How does a binder grip a surface where oily side chains on strands lie beside charged and polar groups on loops? It has to cover the first kind without leaving the second short of partners. That is the problem posed here by a cytoplasmic protein from Bacillota, and the binder is a nanobody. Every structure and every effect on binding below is a computational judgement, drawn from how a structure prediction model rates the interface, and none is measured.

Target: MEKDTLTLLPNGSVIRLKEGTKKLVIYGRKQMLMTEPPRQFDYIGCLYPEGYINPDYTYVFNHEDIEEIIFRGYVDEEEEAFAGNLNE

Starting nanobody: QVQLQESGGGLVQAGGSLRLSCAVSGIRSINIIWYWYRQAPGKQRELVAIINIFDDPRYADSAKGRFTISRDNTKNTVYLQMDNLKPEDTAVYYCNANFLGEDYWGQGTQVTVSS

Backbone model:
């Protein structure tokens, strides 16, 4: 059985997490938090509809944490190429 | 059920130190932004310190240089180290956990600083 290849959601996607009730807007993919040890997450997001304010209103999560995809962001050839490189 | 429990308050002489702790049960996540607030009798609740998911702390002017906020994700706990305490620091101290935009509050712990 072949392992599924995950294509990450584009920036601008609006989602809700399994453990949360508020909507989030994705604004980055494959984000590294410089904790000890450093941790990588599939996404970084901010609250919908507020958008990005500052780091005190920013959250990280993985695709498996998403309960509902409410809106998929804009995709063109640039996004497809960029997203392909994120999985490498 | 999400529950927060503060501890470490008490009576201390001016110039002394206390370490407050606040543990959360019912969630375990890096996506908690921790706040400490305090409220003295007859005053409005005021912010003391914040630590976000990046471990970046911010402090009210009254706390800078004397207080240190930190977190231990393995214990699901935030701390407030309070040094060089003054009578003006006497208040009920509350922790607040913001989890994915939702706020949860502890019951508070009394800190009393005698002159």
């Amino acid at each position: 059985m072949e392992k599924d290849t995950l294509t990450l959601l584009p920036n601008g996607s609006v989602i809700r997490l399994k453990e949360g009730t508020k909507k989030l807007v994705i604004y980055g993919r494959k984000q590294m938090l410089m904790t000890e040890p450093p941790r990588q997450f599939d996404y970084i997001g901010c609250l919908y509809p507020e958008g990005y304010i500052n780091p005190d209103y920013t959250y990280v999560f993985n695709h498996e944490d998403i309960e509902e995809i409410i809106f998929r962001g804009y995709v063109d050839e640039e996004e497809e190429a960029f997203a392909g490189n994120l999985n490498e | 059920q999400v529950q927060l429990q503060e501890s470490g308050g008490g009576l201390v002489q001016a110039g002394g130190s206390l370490r407050l702790s606040c543990a959360v049960s019912g969630i375990r996540s890096i996506n908690i932004i921790w706040y400490w607030y305090r409220q003295a009798p007859g005053k409005q609740r005021e912010l003391v310190a914040i630590i976000n998911i990046f471990d970046d702390p911010r402090y009210a002017d009254s706390a800078k240089g004397r207080f240190t906020i930190s977190r231990d994700n393995t214990k699901n706990t935030v701390y407030l180290q309070m040094d060089n305490l003054k009578p003006e620091d006497t208040a009920v101290y509350y922790c607040n956990a913001n989890f994915l935009g939702e706020d949860y509050w502890g019951q508070g712990t009394q800190v009393t600083v005698s002159s």

Residues are numbered sequentially along each chain, not by an antibody scheme. Each step makes one change to the running best, initially the starting nanobody, and is compared with it.

The binder's G101, in CDR3, hydrogen-bonds through its backbone to target K22 and Y59. What does G101P do?

Prediction: The modelled interaction gets much weaker, and the nanobody has no reliable placement. Proline lacks a backbone NH and restricts the chain's angles, which probably disrupts the shape of this loop.

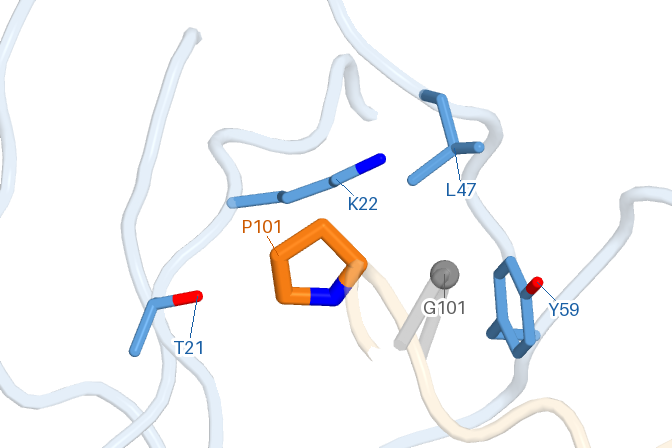
G101P laid onto the earlier pose near target T21, K22, L47 and Y59, with the old side chain gray, the new one orange and target residues blue. The close-ups each come from a single predicted structure, whose polar contacts are dashed; the text follows the consensus of the predictions, so the two can differ.

In CDR1, the binder's I33 rests against target D56 and Y59. How does a polar replacement, I33Q, fare?

Prediction: Binding is essentially unchanged in the model. Glutamine still touches D56 and hydrogen-bonds to its backbone, but the Y59 contact goes, as does the bond from binder G101 to target K22. Gain and loss may cancel, and the starting design stays.

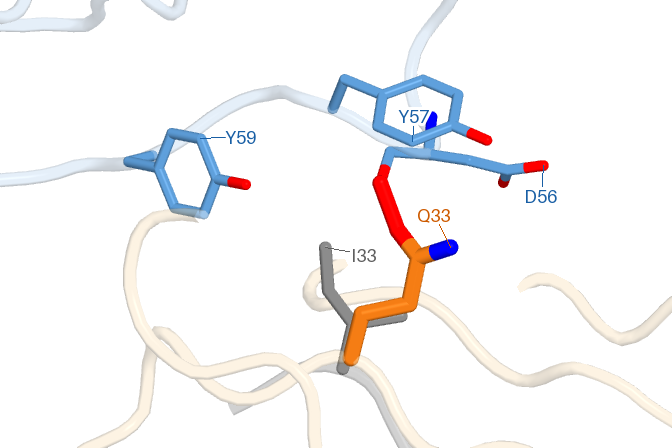
I33Q beside target D56, Y57 and Y59.

The binder's I53, in CDR2, lies on target Y59 and V60. What follows from swapping in its isomer, I53L?

Prediction: Predicted binding is reduced, and the pose becomes uncertain. The two side chains are equally large and similarly oily, so isoleucine's branching close to the backbone may be what fits here.

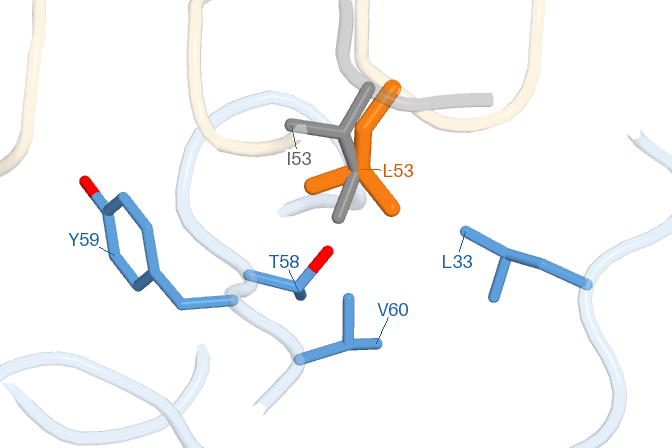
I53L with target L33, T58, Y59 and V60.

In CDR3, the binder's F99 leans on target E19. What happens with F99H?

Prediction: The modelled interaction gets stronger. Histidine keeps the contact and adds a hydrogen bond to E19. Binder S29 and N31 now bond to E19 too, and binder L100 packs against it. A ring that can donate a hydrogen bond probably suits a carboxylate better than a purely hydrocarbon one. F99H joins the running best.

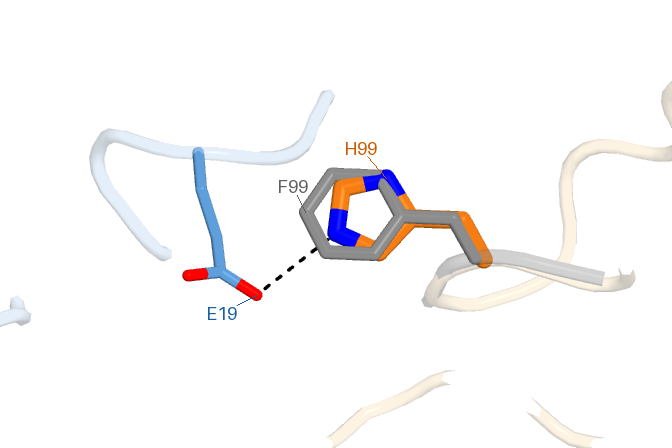
F99H next to target E19.

The binder's N52, in CDR2, touches target P55 and D56 and hydrogen-bonds to D56. What is the effect of N52V?

Prediction: Predicted binding is reduced. Valine touches D56 but cannot bond to it with its side chain. Binder I33 also loses target D56 and Y59, and binder F54 loses target I44. The missing bond may have helped seat both loops.

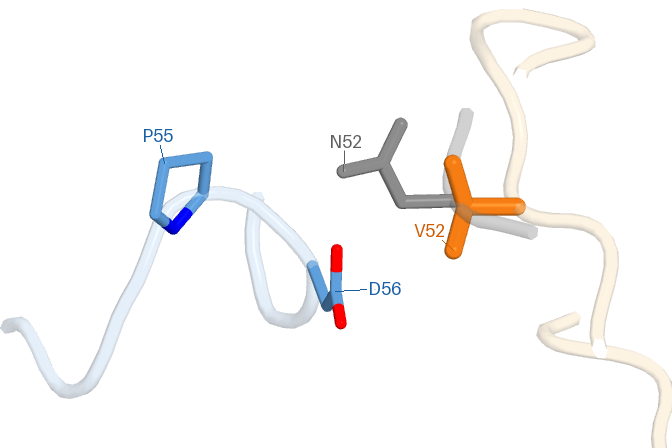
N52V near target P55 and D56.

N52Q keeps the amide with which N52 bonds to target D56, and moves it one carbon farther out. How does that compare?

Prediction: The modelled interaction gets far weaker. Glutamine only grazes P55 and D56, and binder I33, I53 and N98 all lose contact with target Y59. The group apparently has to sit at the right distance as well as have the right chemistry.

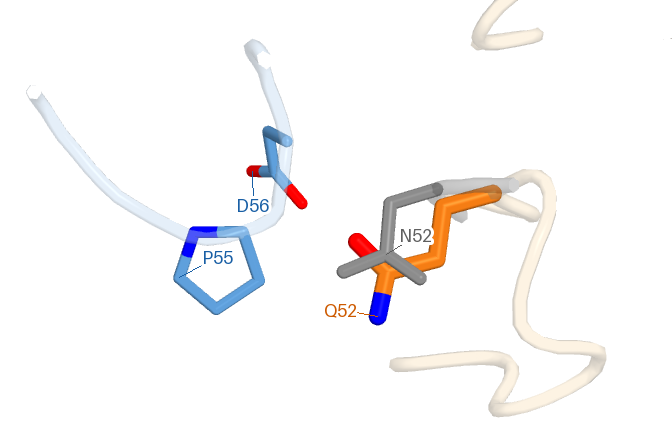
N52Q near target P55 and D56.

The binder's N31, in CDR1, packs against target Y59 and hydrogen-bonds to target E19 and the V60 backbone. What comes of N31I?

Prediction: Predicted binding is sharply reduced, with no dependable pose. Isoleucine's side chain can make neither hydrogen bond, which likely leaves polar groups on the target without a partner.

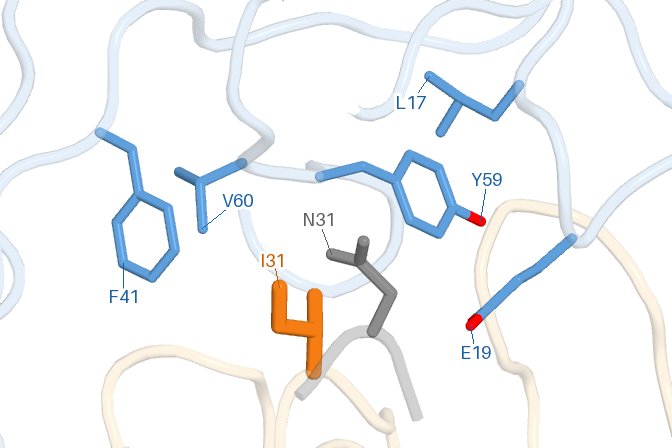
N31I among target L17, E19, F41, Y59 and V60.

In CDR3, the binder's L100 contacts target L17, E19 and Y59. What does trimming it with L100A do?

Prediction: The modelled interaction gets much weaker, and the model cannot settle on a placement. A methyl group is probably too short to cover the hydrophobic surface that leucine reaches.

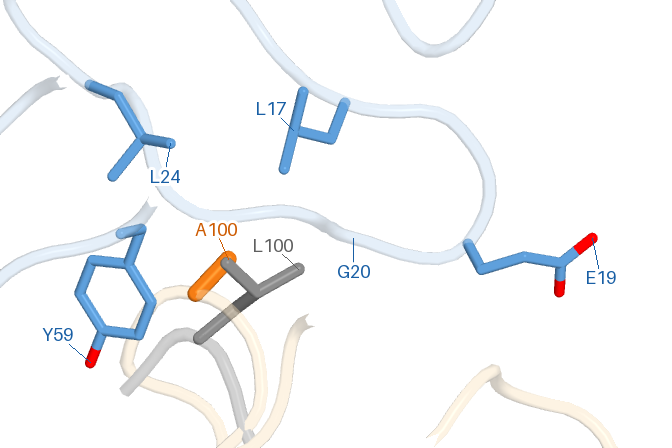
L100A among target L17, E19, G20, L24 and Y59.

In the running best, binder I33 touches target D56, Y57 and Y59. How does I33L compare?

Prediction: Predicted binding is improved. Leucine keeps D56 and Y57 but leaves Y59. Binder N52 loses target P55, and the hydrogen bonds from binder N98 to target Y59 and from binder G101 to target K22 also disappear. These contacts do not explain the gain. I33L is carried forward.

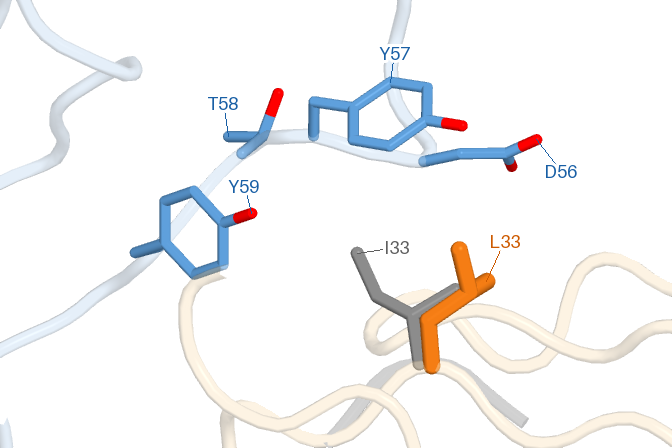
I33L beside target D56, Y57, T58 and Y59.

Binder G101 now only brushes target Y59. What happens when G101L gives it a side chain?

Prediction: The modelled interaction gets stronger. Leucine packs against target K22, L47 and Y57, while binder L33 gives up Y57. It appears to fill a space walled by a leucine, an aromatic ring and the hydrocarbon stem of a lysine, without proline's constraint on the backbone. G101L enters the running best.

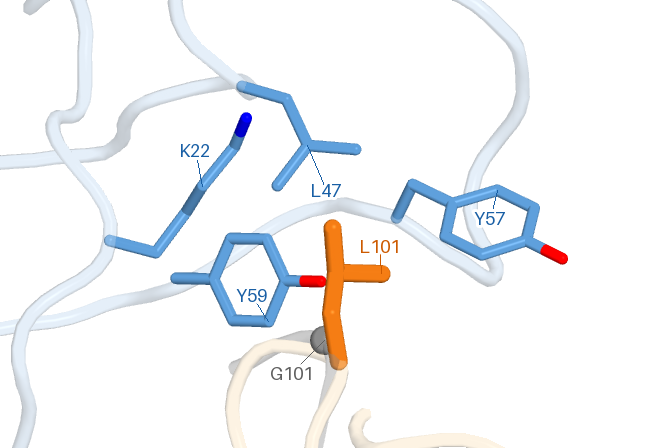
G101L with target K22, L47, Y57 and Y59.

The binder's D103, in CDR3, has no lasting contact with the target. What does removing its charge with D103N do?

Prediction: Predicted binding is about the same. Asparagine finds no consistent partner either, so this charge seems to matter little. The running best keeps D103.

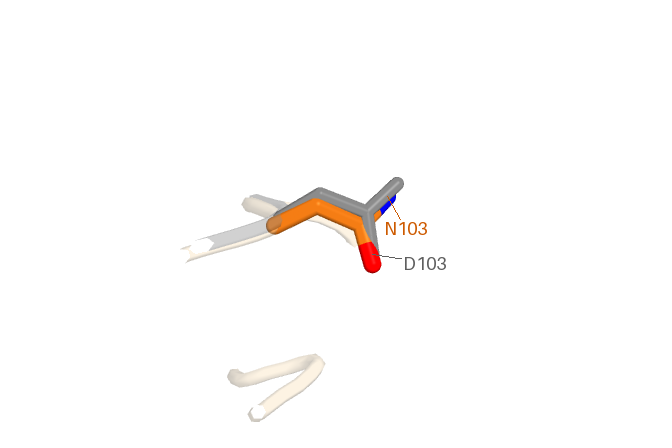
D103N, with no target residue close enough to be drawn.

Binder L33 now rests on target D56 alone. What is the result of an aromatic ring there, L33F?

Prediction: The modelled interaction gets far weaker. Phenylalanine reaches both D56 and Y59, but binder N52 stops packing on D56 and binder L100 comes off target L24. The ring may be too bulky, gaining its contact by displacing its neighbours.

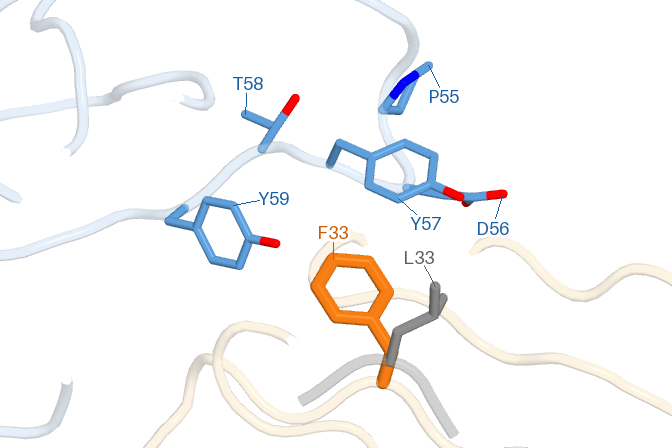
L33F beside target P55, D56, Y57, T58 and Y59.

Binder L100 now lies against target E19, L24 and Y59. How does L100E fare?

Prediction: Predicted binding is reduced. Glutamate shifts to target G20 and K22 and hydrogen-bonds to the backbone of T21 and K22. Binder R28 picks up target E19 and binder L33 regains target Y57, but binder S29 and N31 lose their bonds to E19 and binder I53 leaves target Y59. An acid is probably ill suited to an oily patch next to another acid.

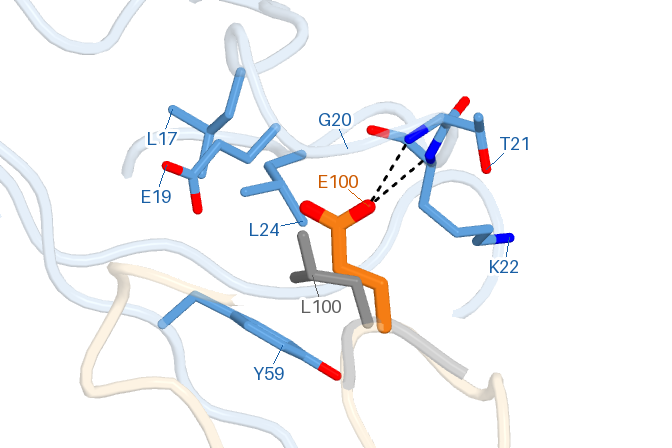
L100E among target L17, E19, G20, T21, K22, L24 and Y59.

Binder N31 still links target E19, Y59 and V60. What does N31G, which removes the side chain, bring?

Prediction: The modelled interaction gets much weaker. Glycine scarcely meets target T58 and Y59. New contacts form elsewhere, including binder R28 with target E19, while binder N52 and I53 lose packing. Since isoleucine also fares badly here, asparagine's hydrogen bonds are the likely requirement.

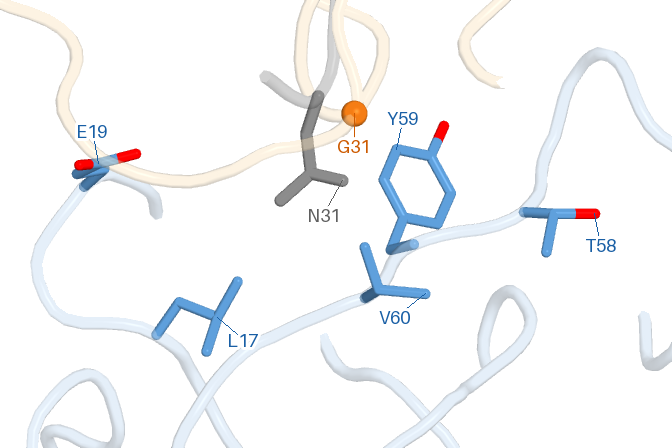
N31G among target L17, E19, T58, Y59 and V60.

Binder H99 both packs against and hydrogen-bonds to target E19. What happens when H99R sets a positive charge beside that acid?

Prediction: Predicted binding is reduced. Arginine bonds only to the E19 backbone, forming no salt bridge and losing the packing. It may be too long to engage the carboxylate from this position.

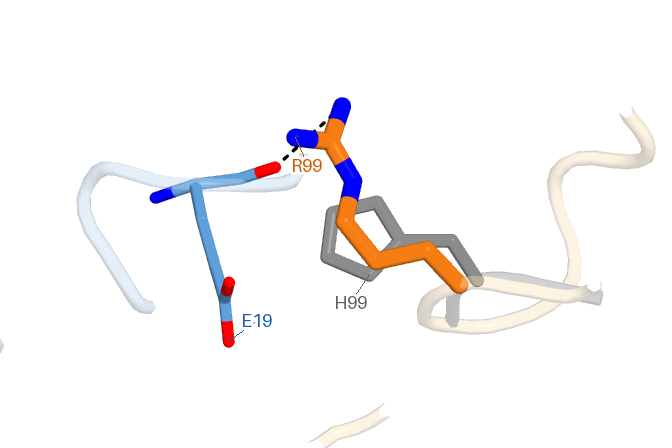
H99R next to target E19.

In CDR2, the binder's F54 nestles among target L33, I44, P55 and T58. What does the extra hydroxyl of F54Y do?

Prediction: In the model, binding is roughly unchanged. Tyrosine keeps target L33 and P55 and hydrogen-bonds to T58, but it loses I44, and binder I53 loses target Y59. The new bond seems only to offset the lost packing, and F54 stays.

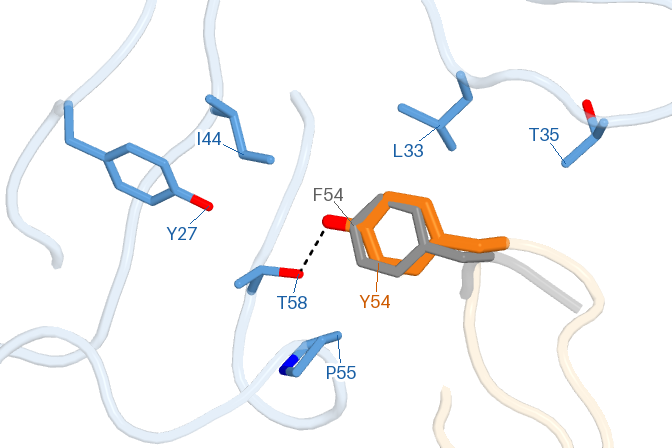
F54Y with target Y27, L33, T35, I44, P55 and T58.

Binder N52 still touches and hydrogen-bonds to target D56. How does N52D, of nearly the same shape, compare?

Prediction: The modelled interaction gets weaker. Aspartate puts a negative charge close to D56, and binder L100 loses target L24. Exchanging a hydrogen-bond donor for a repelling charge is the probable cause.

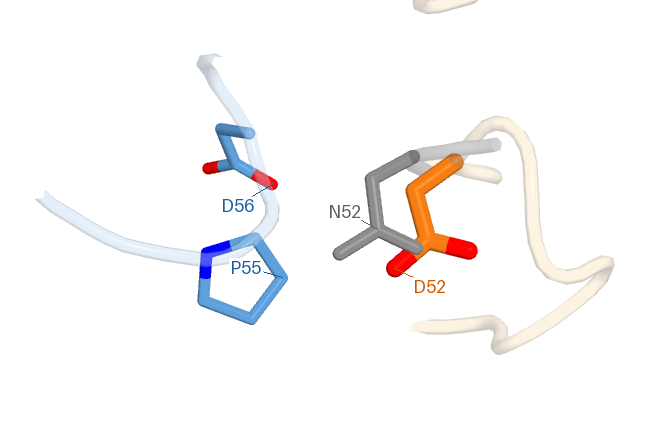
N52D near target P55 and D56.

The best design overall carries I33L + F99H + G101L. Its predicted binding is greatly improved over the start, and its interface is modelled with confidence.

Final nanobody: QVQLQESGGGLVQAGGSLRLSCAVSGIRSINILWYWYRQAPGKQRELVAIINIFDDPRYADSAKGRFTISRDNTKNTVYLQMDNLKPEDTAVYYCNANHLLEDYWGQGTQVTVSS

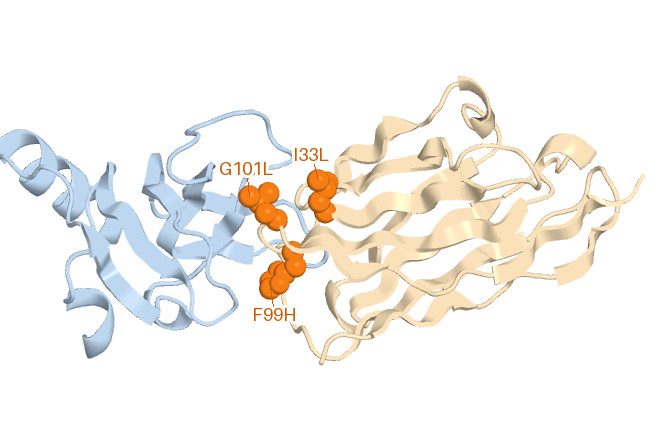
The whole final complex, with the target pale blue, the binder pale orange and the side chains that differ from the start as orange spheres.

What does this target want from a binder? At its two acids, the predictions favor compact hydrogen-bond donors. Histidine at binder position 99 and asparagine at 31 serve target E19, with support from binder S29. Asparagine at 52 serves target D56, which also forms a salt bridge with binder R58.

On the hydrophobic surface, the predictions favor closely fitted side chains: leucine at 100 against target L24 and Y59, leucine at 101 against target K22, L47 and Y57, and isoleucine at 53 against target Y59 and V60. Binder I30 covers target F41. Position 54 accepts phenylalanine or tyrosine, and 33 does best with leucine.

The predictions argue against removing the amides at 31 and 52, longer donors at 52 or 99, and acids at 52 or 100. They also disfavor alanine at 100, leucine at 53, phenylalanine at 33 and proline at 101.